# Antibody design against a Bradyrhizobium DUF982 protein

Target, a DUF982 domain-containing protein from Bradyrhizobium: MAIYLHLQTHGMAPKEIACITKAYEQTLRALCVKDRDDPLTELVAKTIIKFAQTGIKDPALISAQAISELEMR

Starting antibody Fv, numbered sequentially along each chain: VH: EVQLVESGGGLIQPGGSLRLSCAASGLRGRIPLISWVRQAPGKGLEWVSVILILGDTSYADSVKGRFTISRDNSKNTLYLQMNSLRAEDTAVYYCARLHLYTYSWGQGTLVTVSS VL: DIQMTQSPSSLSASVGDRVTITCQASQDISKNLNWYQQKPGKAPKLLIYDASKLETGVPSRFSGSGSGTDFTFTISSLQPEDIATYYCQQGVNLPLTFGQGTRLEIK

The predicted pose of the binder on its target:
């Protein structure tokens, strides 16, 4: 799981990686995902990166947007 | 659909306290990200406070130390405890749900701080 | 905090006119810019999100454009029901800040 996030954030600035990592962890806790090998973890990571790349800089806002989208599914 | 209803507004003297409520209905699971936003009569919108999904809080500088946001998930209700009220706190107070890119708004509750 | 500056503060126009309102952010917000309409005594209503995307049910005479720091809101042909105050709002960082508003009147 951390491997997927590392691969998708390769080459990003350290501050951007920290923001994405914090949003990802906040989202996993909010969704009660305890198994880091859960297939949902990849979908969460992709969704977090999507919202981070729209320019949202606040990890809590990224997490909130990601949760809203994932709960619509 | 999620609906938001604010309550608890009224007339209060400077230095007084008031507690606003925001009742959310139509939720599935946890309370979404909800903020308090206020609008003084004839003025623009001012963000006041937010409680984040995991419980961390954030406040506008104009209200820090005087206002406290809280949440009761069992009642799907958000609160704003307002202490040491000043005339400049006079406003319509909205609770607003952040969903994707946008706020959805309640109807507002009026707080008037006057001698 | 990200400051949002709207221009003009107020505007008077005739039915059928093209109306333009601008919004400037104090730092780069990409396309994370919303436009709201507020009629007297009512809560704000979302019109445009993500700088240019029309919210469901909003008439096509409303539009938005811009990216980075400079944004424009346009009503292509003003209607009597468009009397309102219009606000921009950034969605990038807390606190989620608003422009000071533009009051639109019909001549």

Every structure and binding outcome here was predicted by computation, and none was measured.

## CDR-H3 and the light-chain loops

The first design carried heavy H99D, and computed binding went down. In CDR-H3, the histidine had rested against target M72. The aspartate could not be placed reliably, but a short, charged side chain is plausibly a poor partner for methionine.

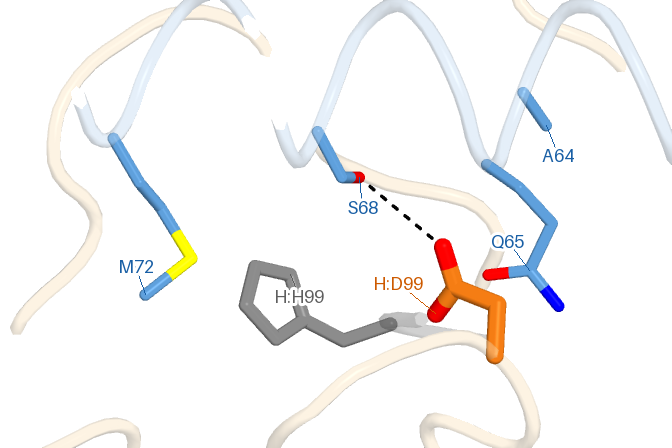
Heavy H99D near target A64, Q65, S68 and M72, with the old side chain in gray, the new one in orange and the target in blue. Dashes in these pictures mark polar contacts in a single prediction; some don't hold up in repeat predictions, and the text doesn't count them.

Light G91L, in CDR-L3, made predicted binding much stronger. Like glycine, leucine only grazed target I56 and L61, so direct contacts did not explain the gain. Elsewhere, heavy L98 met target Q65, light L94 replaced light N93 in hydrogen bonding to target D58, and light S30 lost its bond to target T54. Replacing a flexible glycine may have steadied the loop. This design became the parent, the basis for further mutations.

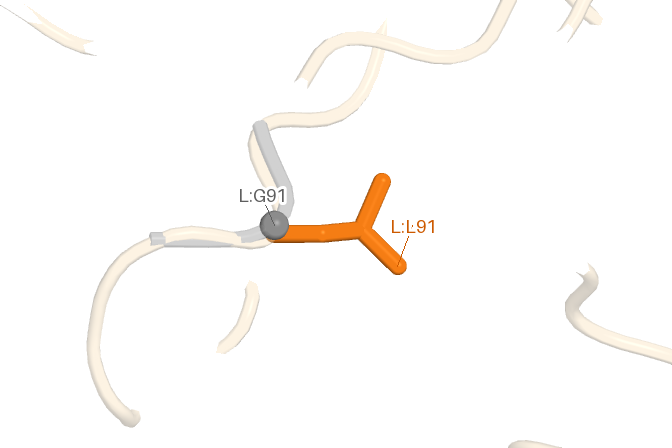
Light G91L in close-up.

With light Q27D/D28W/N32T/N93I, computed binding fell sharply. Light Q27 had hydrogen bonded to target K57, which the shorter aspartate hardly reached despite its complementary charge. Light positions 28 and 32 kept their hydrogen bonds, and light I93 gained packing against target D58. The lost bond may have contributed, but no mutation could be singled out.

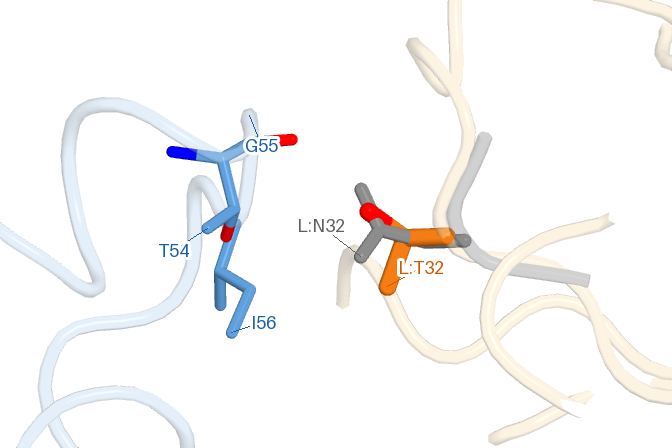
Light N32T beside target T54, G55 and I56.

Heavy L52I with light S30Y left predicted binding about the same, and the parent was kept. Both replaced marginal contacts with closer packing, isoleucine against target A60 and tyrosine against target T54 and G55. However, light V92 and L94 lost their backbone hydrogen bonds to target D58, perhaps cancelling the benefit.

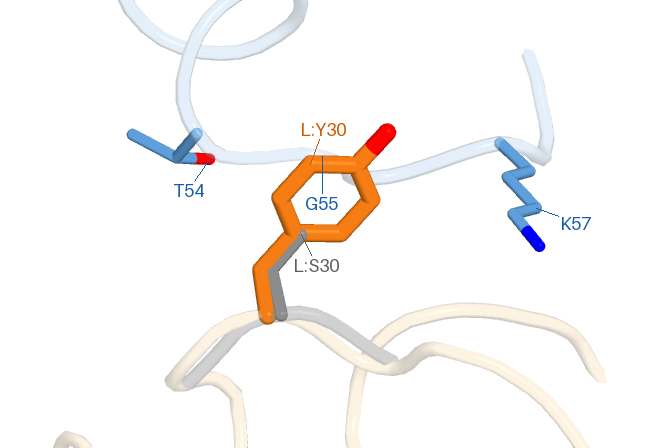
Light S30Y beside target T54, G55 and K57.

Light N32I/L94F was predicted to destabilize the complex. Isoleucine lay against target T54 and I56 but could not supply the asparagine's hydrogen bond to the T54 backbone. Phenylalanine kept the leucine's packing against target D58 and L61 while losing its backbone bond to D58. Added nonpolar surface apparently did not repay these losses.

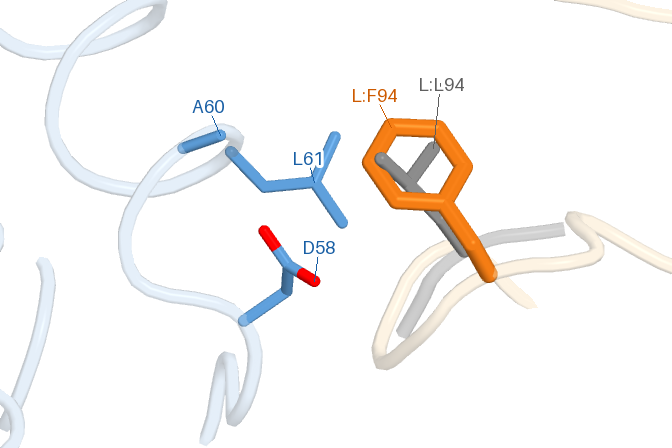
Light L94F beside target D58, A60 and L61.

## Around target L61, I67 and E71

Light L96V weakened predicted binding. This CDR-L3 leucine had packed against target L61, which the shorter valine scarcely reached. Heavy-chain contacts also shifted: some packing was gained, but heavy R30 lost its salt bridge to target E71 and heavy I53 left target I67. The leucine's reach may therefore have helped seat both chains.

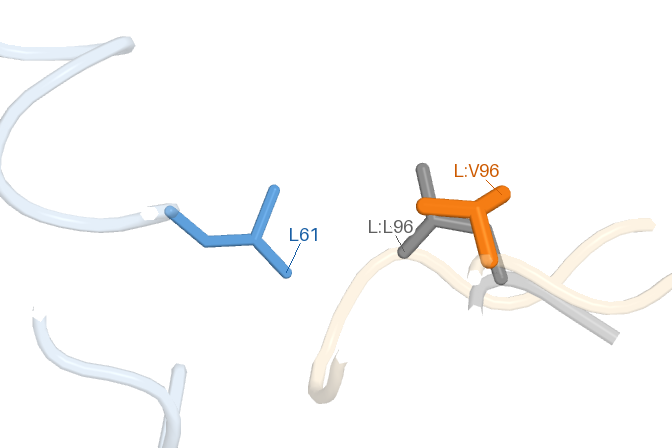
Light L96V beside target L61.

Heavy R30F with light L96F was predicted to destabilize the complex severely. The CDR-H1 arginine had bonded to the backbone of target A30 and paired with target E71, while the leucine had contacted target L61. Neither replacement had a dependable modelled position. Phenylalanine cannot reproduce the arginine's polar interactions and might crowd the leucine's site, so either mutation could have been responsible.

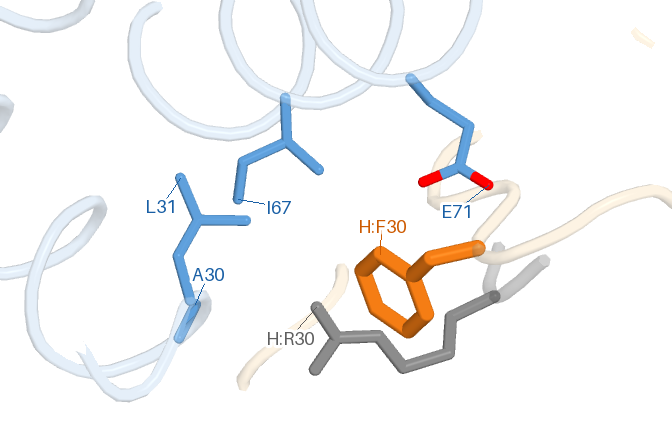
Heavy R30F near target A30, L31, I67 and E71.

For heavy L52N/I53V with light D28N/L96G, computed binding went down. In CDR-H2, position 52 exchanged a faint contact with target A60 for one with target Q26, and valine loosened the packing against target I67. Light N28 kept its backbone bond to target K57, but glycine lost the contact with target L61. Shortening two hydrophobic side chains was a plausible cause.

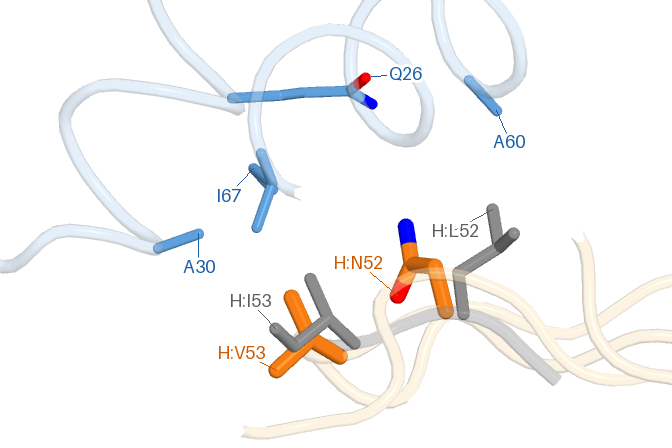
Heavy L52N/I53V near target Q26, A30, A60 and I67.

## CDR-H3, CDR-H2 and light position 92

Heavy Y101F/T102K was predicted to stabilize the complex and became the parent. Both rings at heavy 101 packed against target F51, so that contact did not need the hydroxyl. Neither residue at heavy 102 touched the target consistently. Phenylalanine may have suited its nonpolar neighbour better, but the contacts did not reveal which mutation helped.

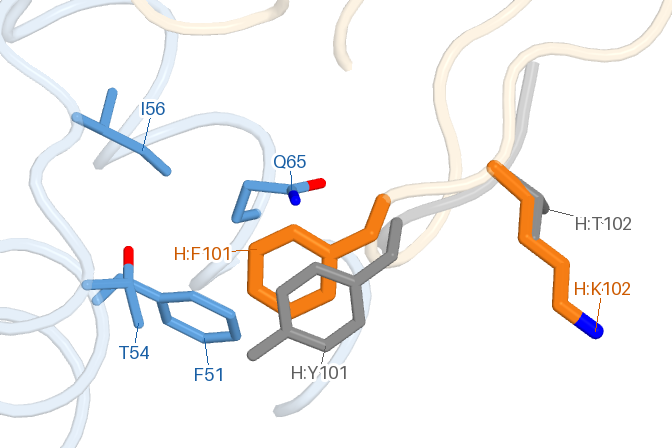
Heavy Y101F/T102K with target F51, T54, I56 and Q65.

Heavy L52N/F101G/Y103W with light V92A left computed binding essentially level and was not kept. Glycine gave up the ring contact with target F51 but made a backbone hydrogen bond to target Q65. Asparagine left target A60, heavy 103 remained out of contact, and heavy I53 slipped off target I67. Alanine retained the valine's backbone bond to target K57, but lost its packing there and its bond to target D58. The contacts did not explain why these losses cost so little.

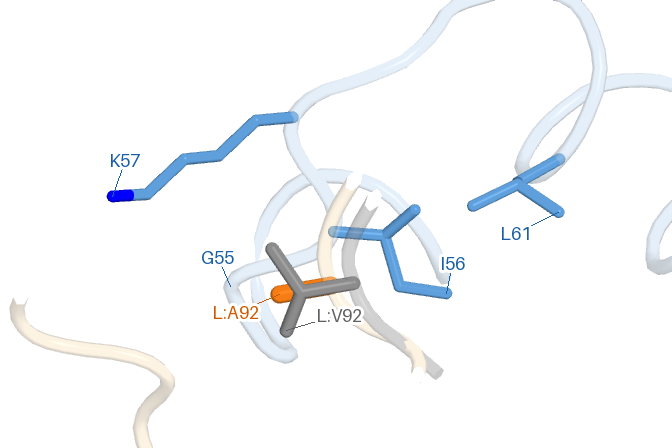
Light V92A beside target G55, I56, K57 and L61.

With heavy L52N/I53L/Y103V and light V92A, computed binding went up, and all four mutations entered the parent. Leucine preserved the packing against target I67, asparagine only brushed target A60, and heavy 103 still made no stable contact. Alanine again kept just the backbone bond to target K57. Meanwhile, heavy P32 and H99 gained packing against target S68, as did light N93 against target K57. Since the preceding design shared two of these mutations, the difference between them lay among heavy 53, 101 and 103.

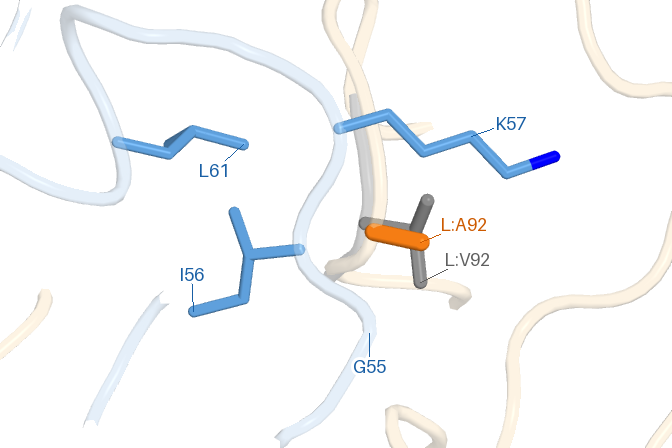
Light V92A with target G55, I56, K57 and L61.

## The light chain along target T54 to L61

Light L94F alone made no appreciable difference to predicted binding and was set aside. The ring took over the leucine's contacts with target D58 and L61, while light L96 lost its own with L61. This hinted that light N32I had been the costlier half of N32I/L94F, although that earlier parent also had a backbone bond at light 94 to lose.

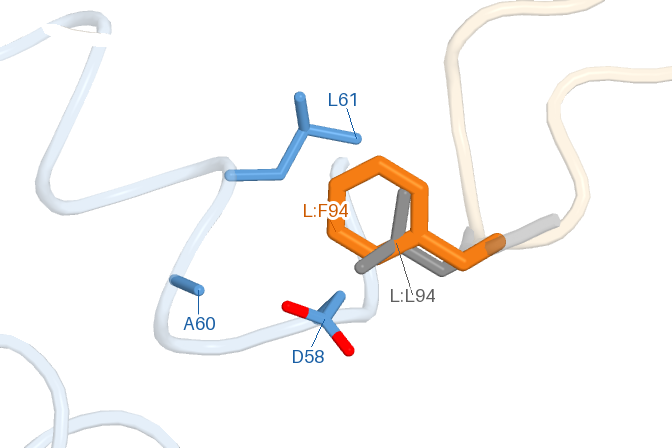
Light L94F near target D58, A60 and L61.

After light D28R, computed binding held steady and the parent stayed. Both residues bonded to target K57 through their own backbone, which probably explains why reversing the side chain's charge mattered so little.

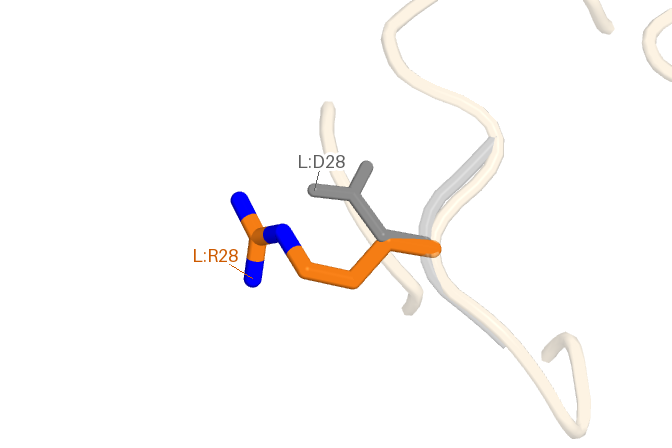
Light D28R in close-up.

Heavy N52L with light D28E/S30Y/A92Y gave far weaker predicted binding. In the parent, heavy N52 had skimmed target A60, light S30 had bonded to the target T54 backbone, and light D28 and A92 had made backbone bonds to target K57. None of the replacements could be positioned with confidence. Two tyrosines may have crowded this target loop, although light S30Y had been tolerated in another combination.

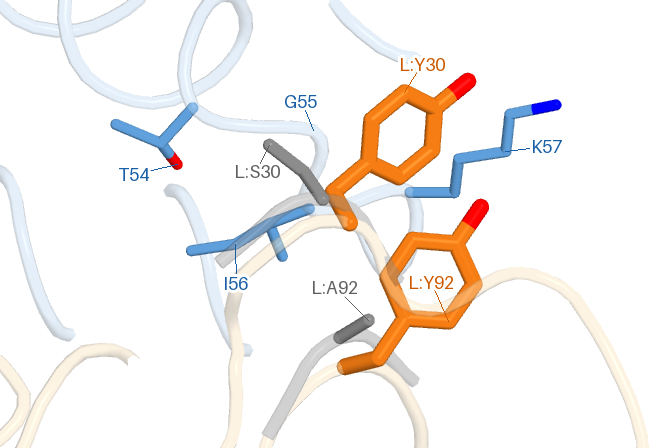
Light S30Y/A92Y near target T54, G55, I56 and K57.

Light L94I was predicted to leave the complex about as stable and was not adopted. Isoleucine covered target D58 and L61 as leucine and phenylalanine had, suggesting that the exact hydrophobic shape mattered little here.

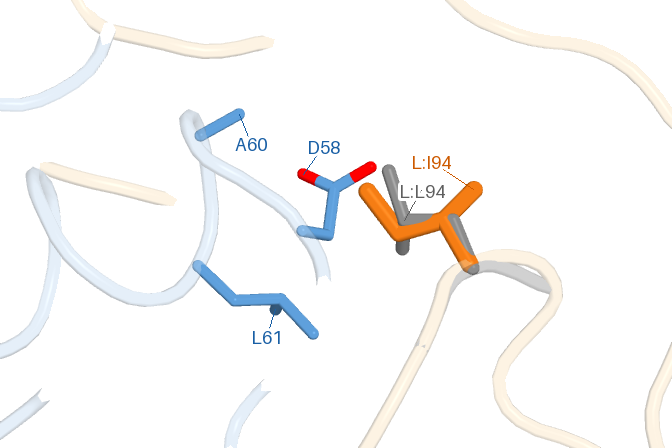
Light L94I beside target D58, A60 and L61.

## The heavy chain along target A64 to M72

Computed binding dropped with heavy L33F/L98G. In CDR-H1, phenylalanine kept the contact with target A64 and added target L61. In CDR-H3, glycine lost the leucine's packing against target Q65 and only grazed target S68. Heavy F101 picked up Q65, but the missing side chain or a more flexible loop may have outweighed these gains.

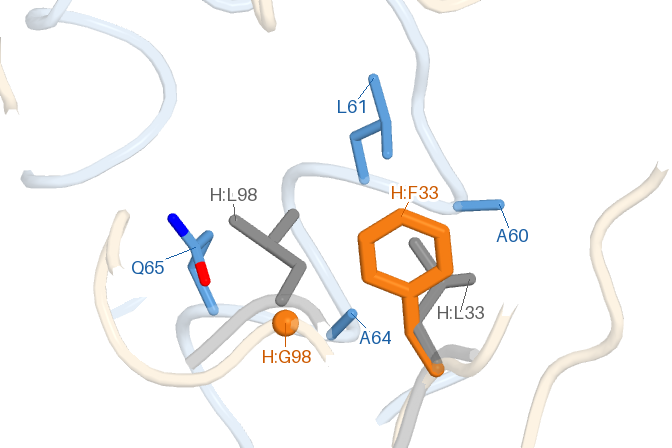
Heavy L33F/L98G near target A60, L61, A64 and Q65.

Heavy L53M/D56E/L98G with light L94F was predicted to destabilize the complex greatly. Methionine and phenylalanine preserved the packing of the leucines they replaced. Glutamate even gained a hydrogen bond to target Q26 and a salt bridge to target R29, where aspartate had hardly reached Q26. Glycine again lost target Q65, making heavy L98G the shared suspect, though it was never tested alone.

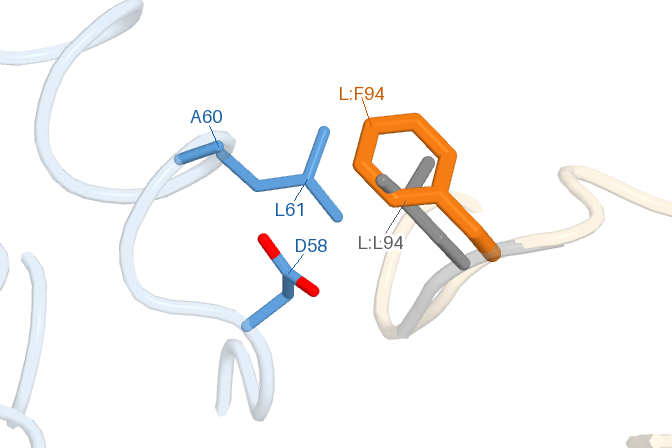
Light L94F with target D58, A60 and L61.

Heavy H99V with light A92Q weakened predicted binding. Valine lost the histidine's packing against target S68 and M72. Glutamine added a bond to the target G55 backbone and packing against target K57, yet light Q27, D28 and S30 all lost their hydrogen bonds to the target. Either set of losses could have accounted for the decline.

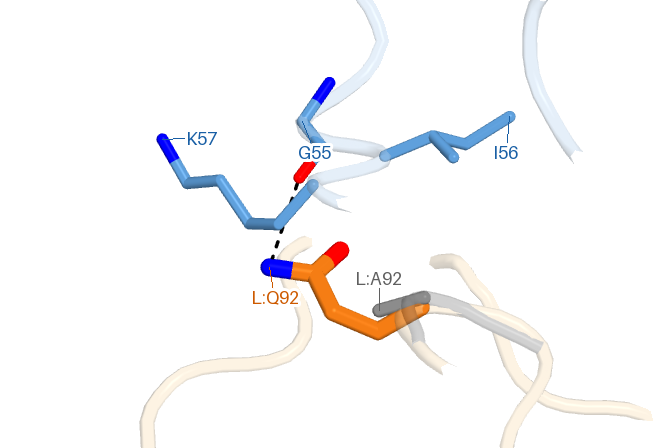
Light A92Q beside target G55, I56 and K57.

## The whole interface

The best design carried heavy L52N/I53L/Y101F/T102K/Y103V and light G91L/V92A, and its predicted binding was much stronger than that of the starting antibody, with a confidently modelled interface.

Its sequence: VH: EVQLVESGGGLIQPGGSLRLSCAASGLRGRIPLISWVRQAPGKGLEWVSVINLLGDTSYADSVKGRFTISRDNSKNTLYLQMNSLRAEDTAVYYCARLHLFKVSWGQGTLVTVSS VL: DIQMTQSPSSLSASVGDRVTITCQASQDISKNLNWYQQKPGKAPKLLIYDASKLETGVPSRFSGSGSGTDFTFTISSLQPEDIATYYCQQLANLPLTFGQGTRLEIK

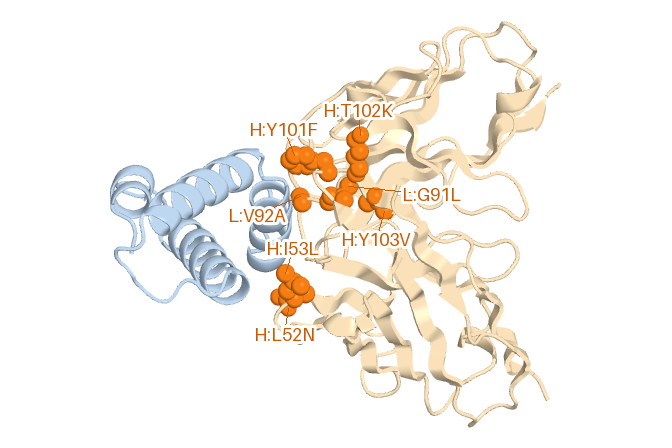
The final complex, with the target in pale blue, the binder in pale orange and side chains that differ from the start as orange spheres.

Against the target's helices, the predictions favored mostly hydrophobic side chains with enough reach: leucines at light 96, heavy 53 and heavy 98 for target L61, I67 and Q65, respectively, and heavy L100 and F101 for target F51. Heavy P32, L33 and L54 extended this surface. They also favored keeping heavy H99 against target S68 and M72, and heavy R30 paired with target E71. Leucine at light 91 gave the clearest single gain despite little direct contact.

Along the target's T54 to D58 stretch, the predictions favored hydrogen bonding, through polar side chains at light 27, 30 and 32 and the backbone at light 28 and 92. Light 28 tolerated either charge, and light 94 accepted several hydrophobic residues. The predictions argued against shortening light L96 or replacing heavy H99 and, less certainly because the mutations came in groups, against glycine at heavy 98, loss of heavy R30 or a large side chain at light 92.